# Substitutions in a minibinder against archaeal NusA

Target, the probable transcription termination protein NusA from Archaea (possibly a single domain of it): MLKKNIKIDREAMELISLFNNISGAIIKDCLIFKSPENGSEIIIFLVKEEDVGKAIGKAGEHVKDLKSKLQKKIDVIAFSEDLNHFIQNILQTTKNSIIVQNIEIKESINQKKTVIITVRPQDRGKAIGKDGSMIRKIKELVLRYFEVDNVIINTKNV

Starting design, a minibinder of 65 residues: EDLIQILVDLQQKKRQFGLSDRELYRAMRRRLRGKMRRRKVRELFRAYIKAIEGKEPIDIAAFTL

This is the structural model for those sequences.
């Protein structure tokens, strides 16, 4: 289910090298996410899950250092080969508590695969984010690493 | 072992020691000994050089350890 094609350009390699030098953390990937909110750019680092603490540093010192050097927002996300776990890791980049009730993959007749994330009705807005910023981040990351075609948020009254 | 970390380590060594392309290739072969076939290492090296020169991105998924 993991993706067949992961392209890393010169800029991403340079950013990975920089963050590795600062933190000592194993960086698995780097991409620039253009947030629909304000059009700002966020540099997202995918790190080995065991290295998240090392990447961030005590009181966030390594992320603060990197943010100062690059003058851009920095997200550190633990990579996981398990889709459910990876989505949970992405959602932890917000300060908002979101309870994921279910994650399933539905395949259409034309073999398009859609990841359906079911959350509580009160968490729907948080999972979508302002101007769709969160669902777009989830979609971009999930589609980059998993063989799926779309990600949507659903709700269920339980 | 993570292939991207291997490439980053090599990039850092090239910068630190001013390695020639031949020296870098030799370091890559040594690092991947027993982990990747020699022909595949050569293919990886050519893609890696293009990537660090900014000519085209490298497709990491095409190379497995």
């Amino acid at each position: 289910m993991l993706k067949k094609n992961i392209k890393i350009d010169r800029e991403a390699m340079e950013l990975i090298s920089l963050f590795n030098n600062i933190s000592g953390a194993i960086i698995k990937d780097c991409l620039i996410f253009k947030s629909p909110e304000n059009g700002s750019e966020i540099i997202i680092f995918l790190v080995k899950e065991e290295d998240v603490g090392k990447a961030i540093g005590k009181a966030g010192e390594h992320v603060k250092d990197l943010k100062s050097k690059l003058q851009k927002k920095i997200d550190v996300i633990a990579f996981s080969e398990d889709l459910n776990h990876f989505i949970q890791n992405i959602l932890q980049t917000t300060k908002n508590s979101i309870i994921v009730q279910n994650i399933e993959i539905k395949e259409s007749i034309n073999q398009k695969k859609t990841v359906i994330i079911t959350v509580r009705p009160q968490d729907r807005g948080k999972a979508i984010g302002k101007d769709g910023s969160m669902i777009r981040k989830i979609k971009e990351l999930v589609l980059r690493y998993f063989e799926v075609d779309n990600v949507i948020i659903n709700t269920k009254n339980v | 072992e993570d292939l991207i970390q291997i490439l980053v380590d090599l990039q850092q060594k090239k910068r630190q020691f001013g390695l020639s392309d031949r020296e870098l290739y030799r370091a890559m072969r040594r690092r991947l000994r027993g982990k990747m076939r020699r022909r595949k290492v050569r293919e990886l090296f050519r893609a890696y050089i293009k990537a660090i020169e900014g000519k085209e991105p490298i497709d990491i998924a095409a190379f497995t350890l």

The site on NusA combines a strand (Ile6 to Ile8), the loop before it (Lys3 to Asn5), a helix bearing Arg10, Met13, Ile16, Ser17 and Asn20, and the nearby Ile26 and Lys28. At the binder's N-terminal end, Asp2 forms a salt bridge with target Lys28, and helix 1 presents Ile4, Val8 and Gln12. Binder helix 3 sets Tyr48 and Ile52 against target Met13. The binder loop from Pro57 to Ala61 runs along the target strand and pairs with it through backbone hydrogen bonds.

All structures and changes in binding described here come from computation, not from measurement. Each round makes one substitution in the parent, the best design up to that point, and compares the two.

## Round 1: Ile52→Leu

Ile52→Leu, in binder helix 3, ranks about level with the parent, which is retained. Isoleucine rests against target Met13, whereas the leucine makes a backbone hydrogen bond to target Arg10. Elsewhere, binder Asp59 loses its hydrogen bond to the backbone of target Ile6. The gain and losses may roughly cancel.

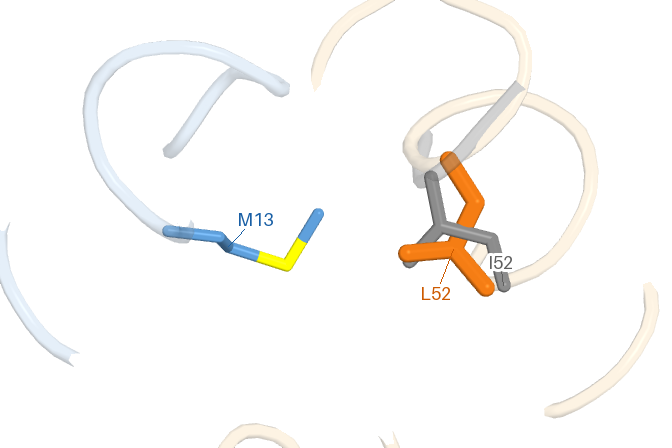
Ile52→Leu beside target Met13, with the old side chain in gray, the new one in orange and the target's residues in blue. In every panel, a dashed line is a polar contact in that particular model; the discussion ignores those that don't recur across predictions.

## Round 2: Leu7→Val

Leu7→Val, in binder helix 1, comes out far behind in the prediction. The leucine only grazes target Met13, and the variant cannot be placed reliably on the target. So slight a contact does not explain so large a drop, though valine's lower preference for helices could contribute.

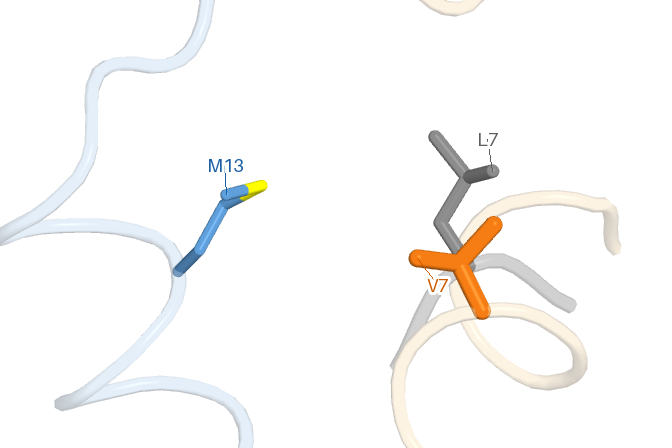
Leu7→Val, shown with target Met13.

## Round 3: Val8→Asp

With Val8→Asp in helix 1, the design is much less likely to bind, by the model. Valine sits against Ile16 and Ser17 of the target helix, and no dependable complex emerges with aspartate. Burying a carboxylate beside an isoleucine would strip it of water with little in return, which probably accounts for the loss.

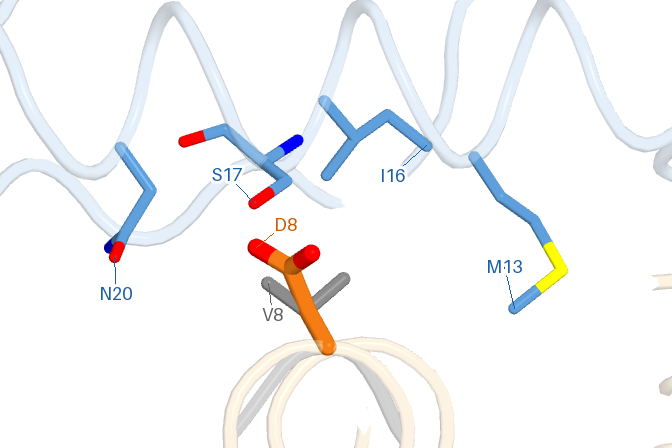
Val8→Asp laid onto the parent's pose, with target Met13, Ile16, Ser17 and Asn20.

## Round 4: Val8→Thr

Val8→Thr ranks lower than the parent. Threonine has nearly the shape of valine but carries a hydroxyl in place of one methyl group. Its placement is uncertain, yet the comparison suggests that the surface at target Ile16 and Ser17 prefers a fully nonpolar partner.

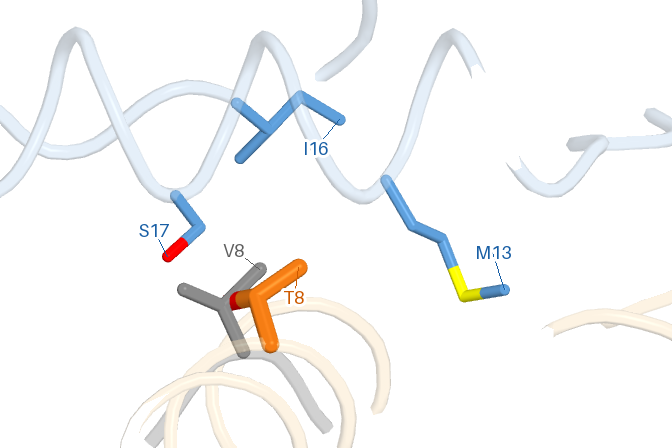
Val8→Thr near target Met13, Ile16 and Ser17.

## Round 5: Ala51→Trp

Ala51→Trp, in binder helix 3, puts the design far below the parent in the ranking. Alanine lies just within reach of target Ile8, Arg10 and Met13, and the model finds no convincing arrangement with tryptophan. Whatever room lies between these residues is probably too small for an indole ring.

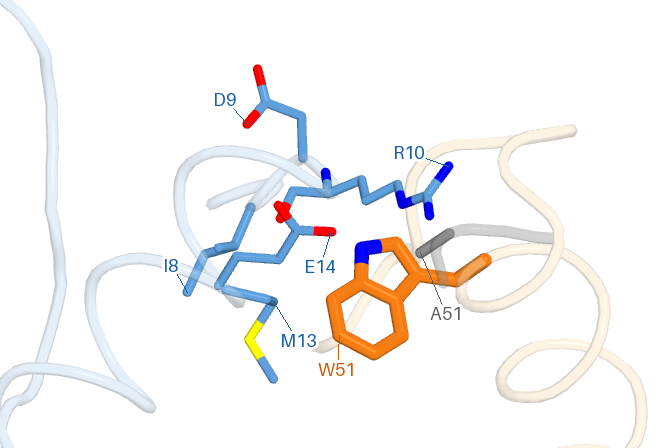
Ala51→Trp with target Ile8, Asp9, Arg10, Met13 and Glu14.

## Round 6: Val8→Leu

The Val8→Leu variant falls behind in the prediction. Leucine keeps the nonpolar character that valine offers to target Ile16 and Ser17, but its own contacts cannot be assigned with confidence. Hydrophobicity alone seems insufficient, and the longer side chain may fit poorly between the two helices.

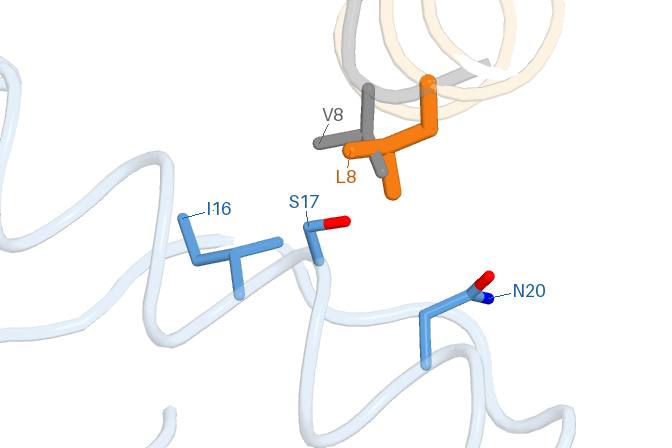
Val8→Leu alongside target Ile16, Ser17 and Asn20.

## Round 7: Val8→Asn

Val8→Asn ranks far lower than the parent. Valine's contact with target Ile16 and Ser17 gives way to a poorly defined complex. Because asparagine is neutral, charge alone is unlikely to explain the earlier aspartate result. Together, these substitutions suggest that the position needs a side chain both compact and nonpolar, and binder Val8 stays.

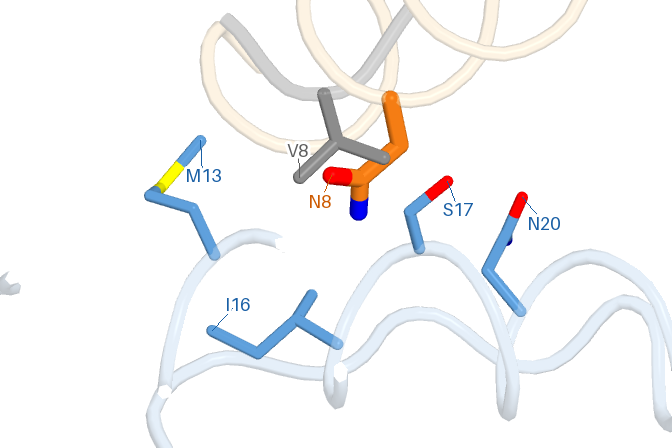
Val8→Asn with target Met13, Ile16, Ser17 and Asn20.

## Round 8: Tyr48→Arg

By the model, Tyr48→Arg in binder helix 3 makes binding much less likely. The tyrosine lies against target Met13, and aromatic rings generally pair well with methionine. The arginine variant has no trustworthy placement, perhaps because a flexible, charged side chain is a poor cover for this nonpolar patch.

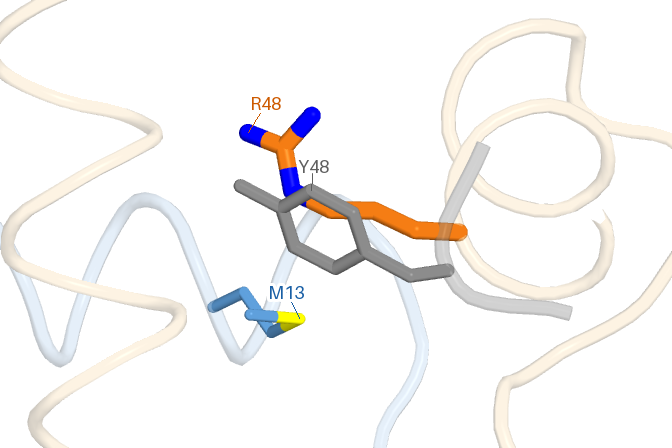
Tyr48→Arg next to target Met13.

## Round 9: Ile58→Trp

Ile58→Trp, in the binder's C-terminal loop, trails the parent by a wide margin in the prediction. The isoleucine both pairs its backbone with target Ile8 and nestles against that residue. With tryptophan the binding mode is unresolved. A bulky ring may keep the two backbones from coming close enough to pair.

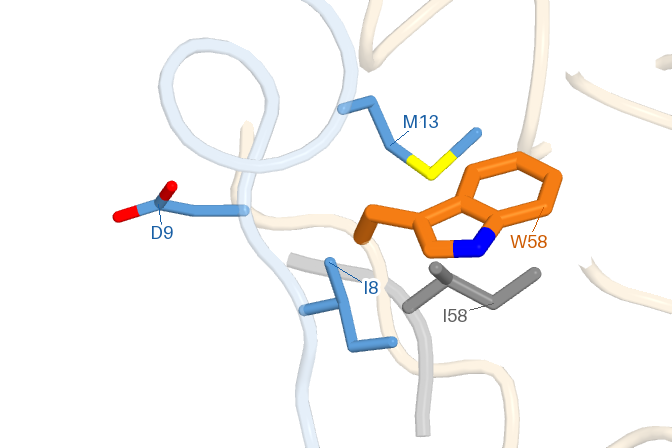
Ile58→Trp with target Ile8, Asp9 and Met13.

## Round 10: Ala61→Glu

Further along the same loop, Ala61→Glu ranks lower. Alanine contacts target Lys4, and although glutamate could in principle pair with a lysine, the model gives no reliable structure to support that. The position may simply suit a small side chain. The starting design remains the parent.

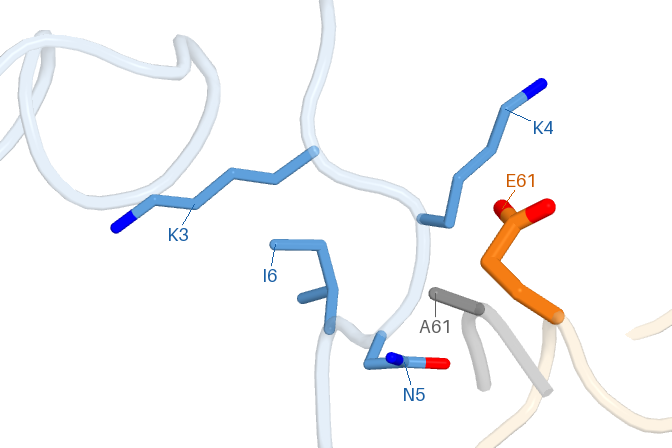
Ala61→Glu beside target Lys3, Lys4, Asn5 and Ile6.

## Round 11: Asp59→Asn

Asp59→Asn, also in the binder loop, comes out far ahead in the prediction and becomes the parent. Aspartate lies against target Asn5 and hydrogen-bonds to the backbone of target Ile6. Asparagine keeps these contacts and adds hydrogen bonds to target Asn5 and to the backbone of target Lys4. Unlike a carboxylate, its amide can donate as well as accept, which plausibly suits an exposed stretch of backbone. Elsewhere, binder Ile60 gains packing with target Ile6, and binder Glu53 gains a backbone hydrogen bond to target Arg10.

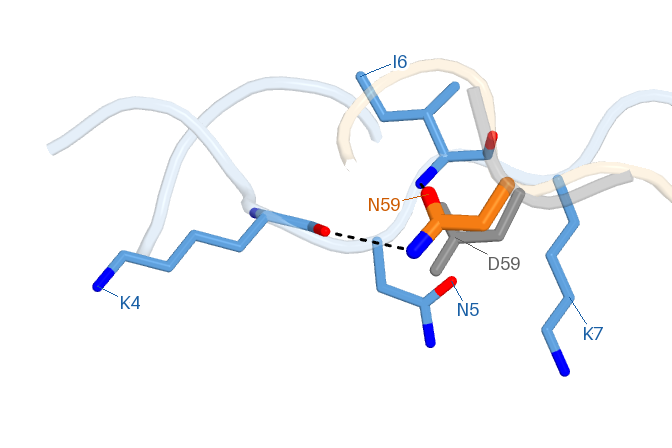
Asp59→Asn with target Lys4, Asn5, Ile6 and Lys7.

## Round 12: Ala61→Phe

Ala61→Phe ranks below the new parent. Alanine now contacts target Lys4, Asn5 and Ile6, while phenylalanine keeps only Lys4 and Ile6. The neighboring binder Ile60 loses both its backbone hydrogen bond and its packing with target Ile6, and binder Ile4 trades target Ile8 for Met13. The ring appears to loosen the end of the strand pairing, consistent with a preference for a small residue here.

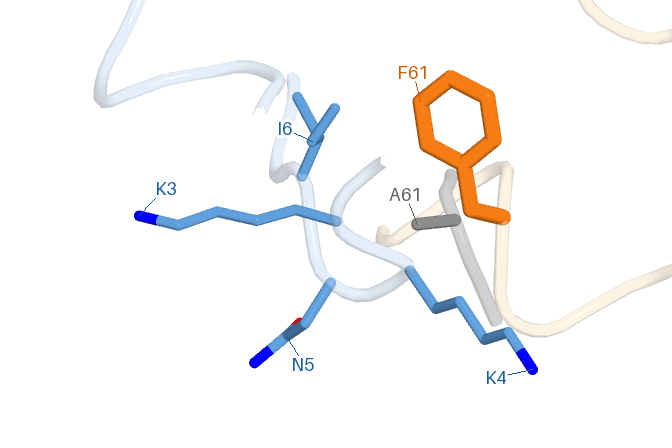
Ala61→Phe near target Lys3, Lys4, Asn5 and Ile6.

## Round 13: Ala51→Asp

The model rates Ala51→Asp, in binder helix 3, much less likely to bind. In the parent, alanine makes marginal contact with target Ile8 and Arg10, and the variant finds no settled position. The cost of putting a charge near the isoleucine probably outweighs any attraction to the arginine.

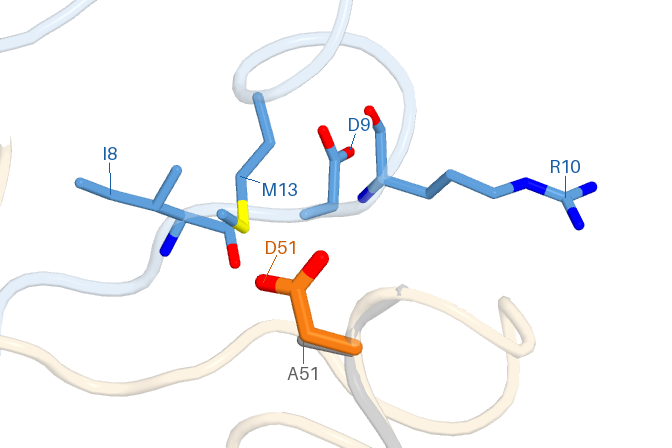
Ala51→Asp laid onto the parent's pose, with target Ile8, Asp9, Arg10 and Met13.

## Round 14: Gly54→Arg

Gly54→Arg, in the loop after binder helix 3, falls far behind in the prediction. Glycine scarcely reaches target Arg10. Arginine forms a salt bridge with target Glu11 but also presses against Arg10, bringing like charges together. Binder Ile52 gains a backbone hydrogen bond to target Arg10, and binder Ile58 meets target Met13. However, binder Asp2 loses contact with target Ile26, as does binder Ile4 with target Ile16 and Lys28. Repulsion, or the loss of glycine's backbone freedom, may shift the binder at a cost greater than the new contacts repay.

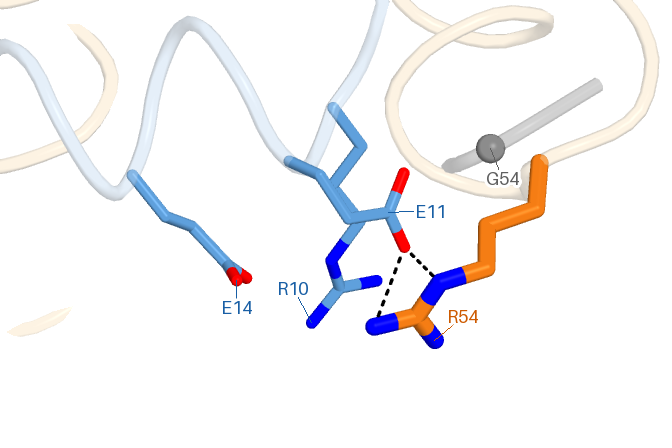
Gly54→Arg with target Arg10, Glu11 and Glu14.

## Round 15: Ile4→Ala

Ile4→Ala, in binder helix 1, ranks far lower. Isoleucine fits among target Ile8, Ile16 and Lys28, and the alanine variant cannot be positioned with any certainty. A lone methyl group is probably too little to fill this largely nonpolar recess.

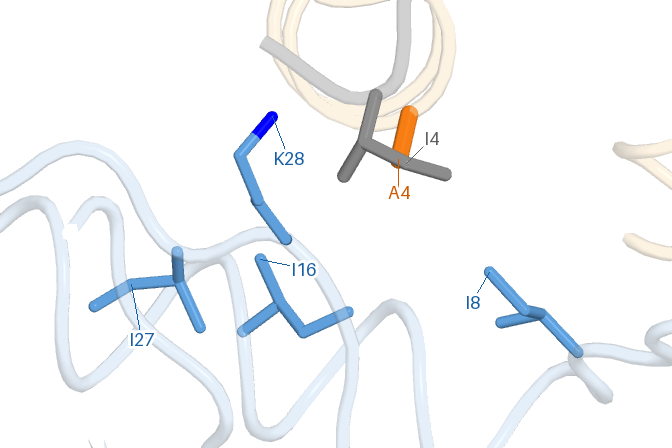
Ile4→Ala among target Ile8, Ile16, Ile27 and Lys28.

## Round 16: Ala51→Val

Ala51→Val ranks higher and is carried forward with Asn59. Where alanine only brushes target Ile8 and Arg10, valine settles against target Met13. Some contacts lapse: binder Ile4 with target Lys28, binder Val8 with target Ile16, and binder Tyr48 with target Met13. The contacts therefore explain the gain only in part. Set beside tryptophan and aspartate, the result suggests room for a modest nonpolar addition.

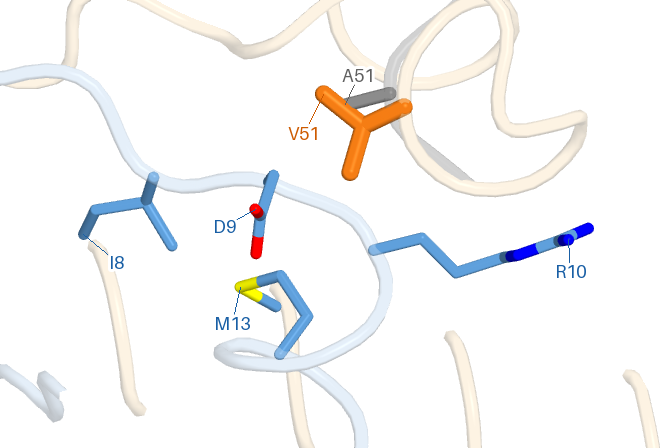
Ala51→Val with target Ile8, Asp9, Arg10 and Met13.

## Round 17: Asn59→Lys

Asn59→Lys comes out behind in the prediction. Lysine gives up asparagine's hydrogen bonds to the backbone of target Lys4 and Ile6, and lies against target Lys7 instead of Asn5. Binder Val8 regains target Ile16, and binder Ala62 reaches target Leu2 and Tyr145, but binder Asp2, Val8 and Ile60 lose packing with target Ile26, Asn20 and Ile6, respectively. As with aspartate, the likely lesson is that a short, neutral amide better matches the target backbone.

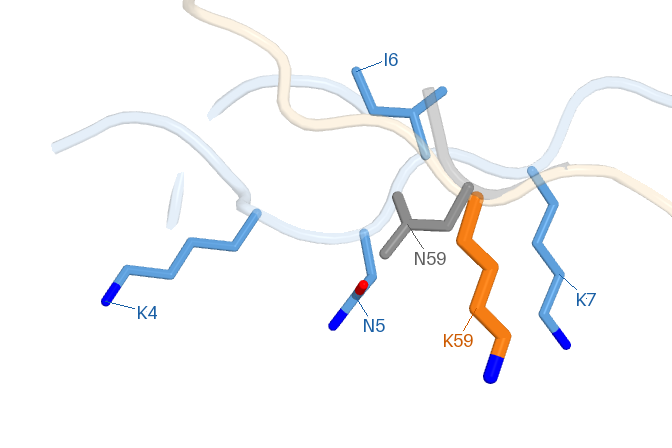
Asn59→Lys beside target Lys4, Asn5, Ile6 and Lys7.

## Round 18: Ile4→Val

With Ile4→Val the design is more likely to bind, by the model, and it becomes the parent. Isoleucine contacts target Ile8 and Ile16, whereas valine contacts target Ile16 and Lys28. Along helix 1, binder Val8 recovers target Ile16, and binder Gln12 gains a hydrogen bond to the backbone of target Ser17. Removing one carbon may let the helix seat better while preserving the branched nonpolar surface that alanine lacks.

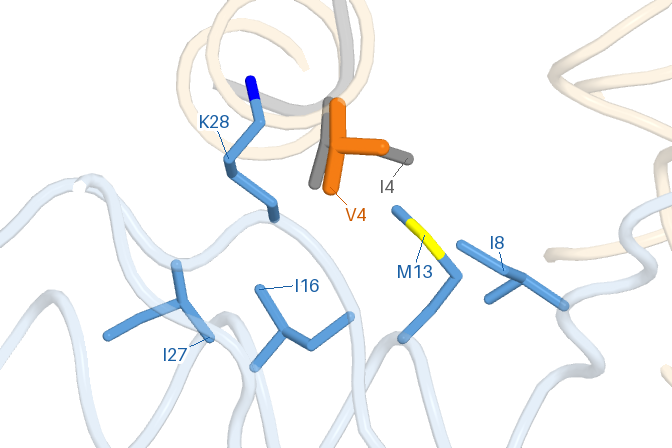
Ile4→Val with target Ile8, Met13, Ile16, Ile27 and Lys28.

## Round 19: Ile58→Glu

Ile58→Glu, in the binder loop, ranks far below the parent and is not kept. Isoleucine provides packing and backbone pairing with target Ile8, and no credible complex is obtained with glutamate. Taken with the tryptophan result, this suggests that the pairing depends on a nonpolar side chain of moderate size.

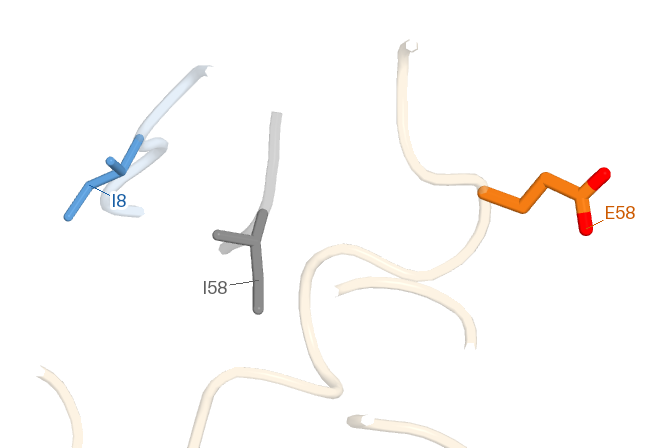
Ile58→Glu laid onto the parent's pose, with target Ile8.

## The design with Ile4→Val, Ala51→Val and Asp59→Asn

The best design overall: EDLVQILVDLQQKKRQFGLSDRELYRAMRRRLRGKMRRRKVRELFRAYIKVIEGKEPINIAAFTL

It ranks far higher than the starting design, and its interface is predicted with confidence. Of its substitutions, Asp59→Asn gives the largest computed step.

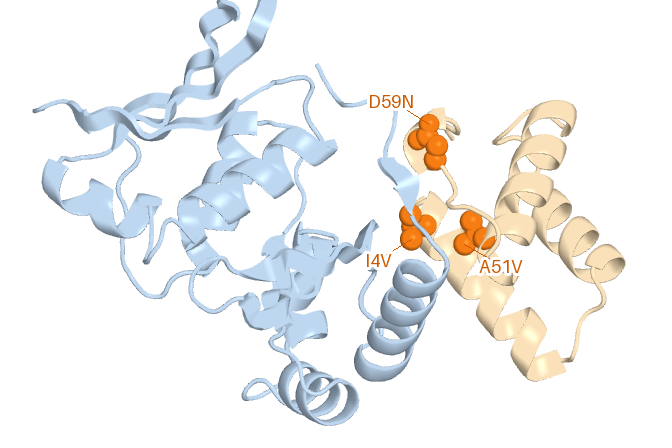
The whole final complex, with the target in pale blue, the binder in pale orange and the side chains that differ from the start as orange spheres.

The predictions favor a binder that pairs with the edge of the target strand and covers the adjoining helix with closely fitted nonpolar side chains. Along the strand, binder Ile58 and Ile60 supply backbone hydrogen bonds and packing to target Ile8 and Ile6. Between them, position 59 does best with a neutral amide that bonds to the backbone of target Lys4 and Ile6, while position 61 does best as alanine.

On the binder helices, valine is the favored residue among those tried at position 4 (against target Ile16 and Lys28), position 8 (against target Ile16, Ser17 and Asn20) and position 51 (against target Met13). Binder Leu7, Tyr48 and Gly54 are worth retaining although they are not among the main final contacts, and position 52 accepts either isoleucine or leucine. Polar contacts border this core, with binder Asp2 pairing with target Lys28, binder Gln5 with target Asn20, and binder Gln12 with target Ser17 and Asn20, though no substitution tests them.

The predictions disfavor polar or charged side chains at binder position 8, acidic or very bulky ones at 51, 58 and 61, trimming position 4 to alanine, and an arginine at 54 beside target Arg10. At this site, they reward small adjustments of shape and hydrogen bonding over added bulk or charge.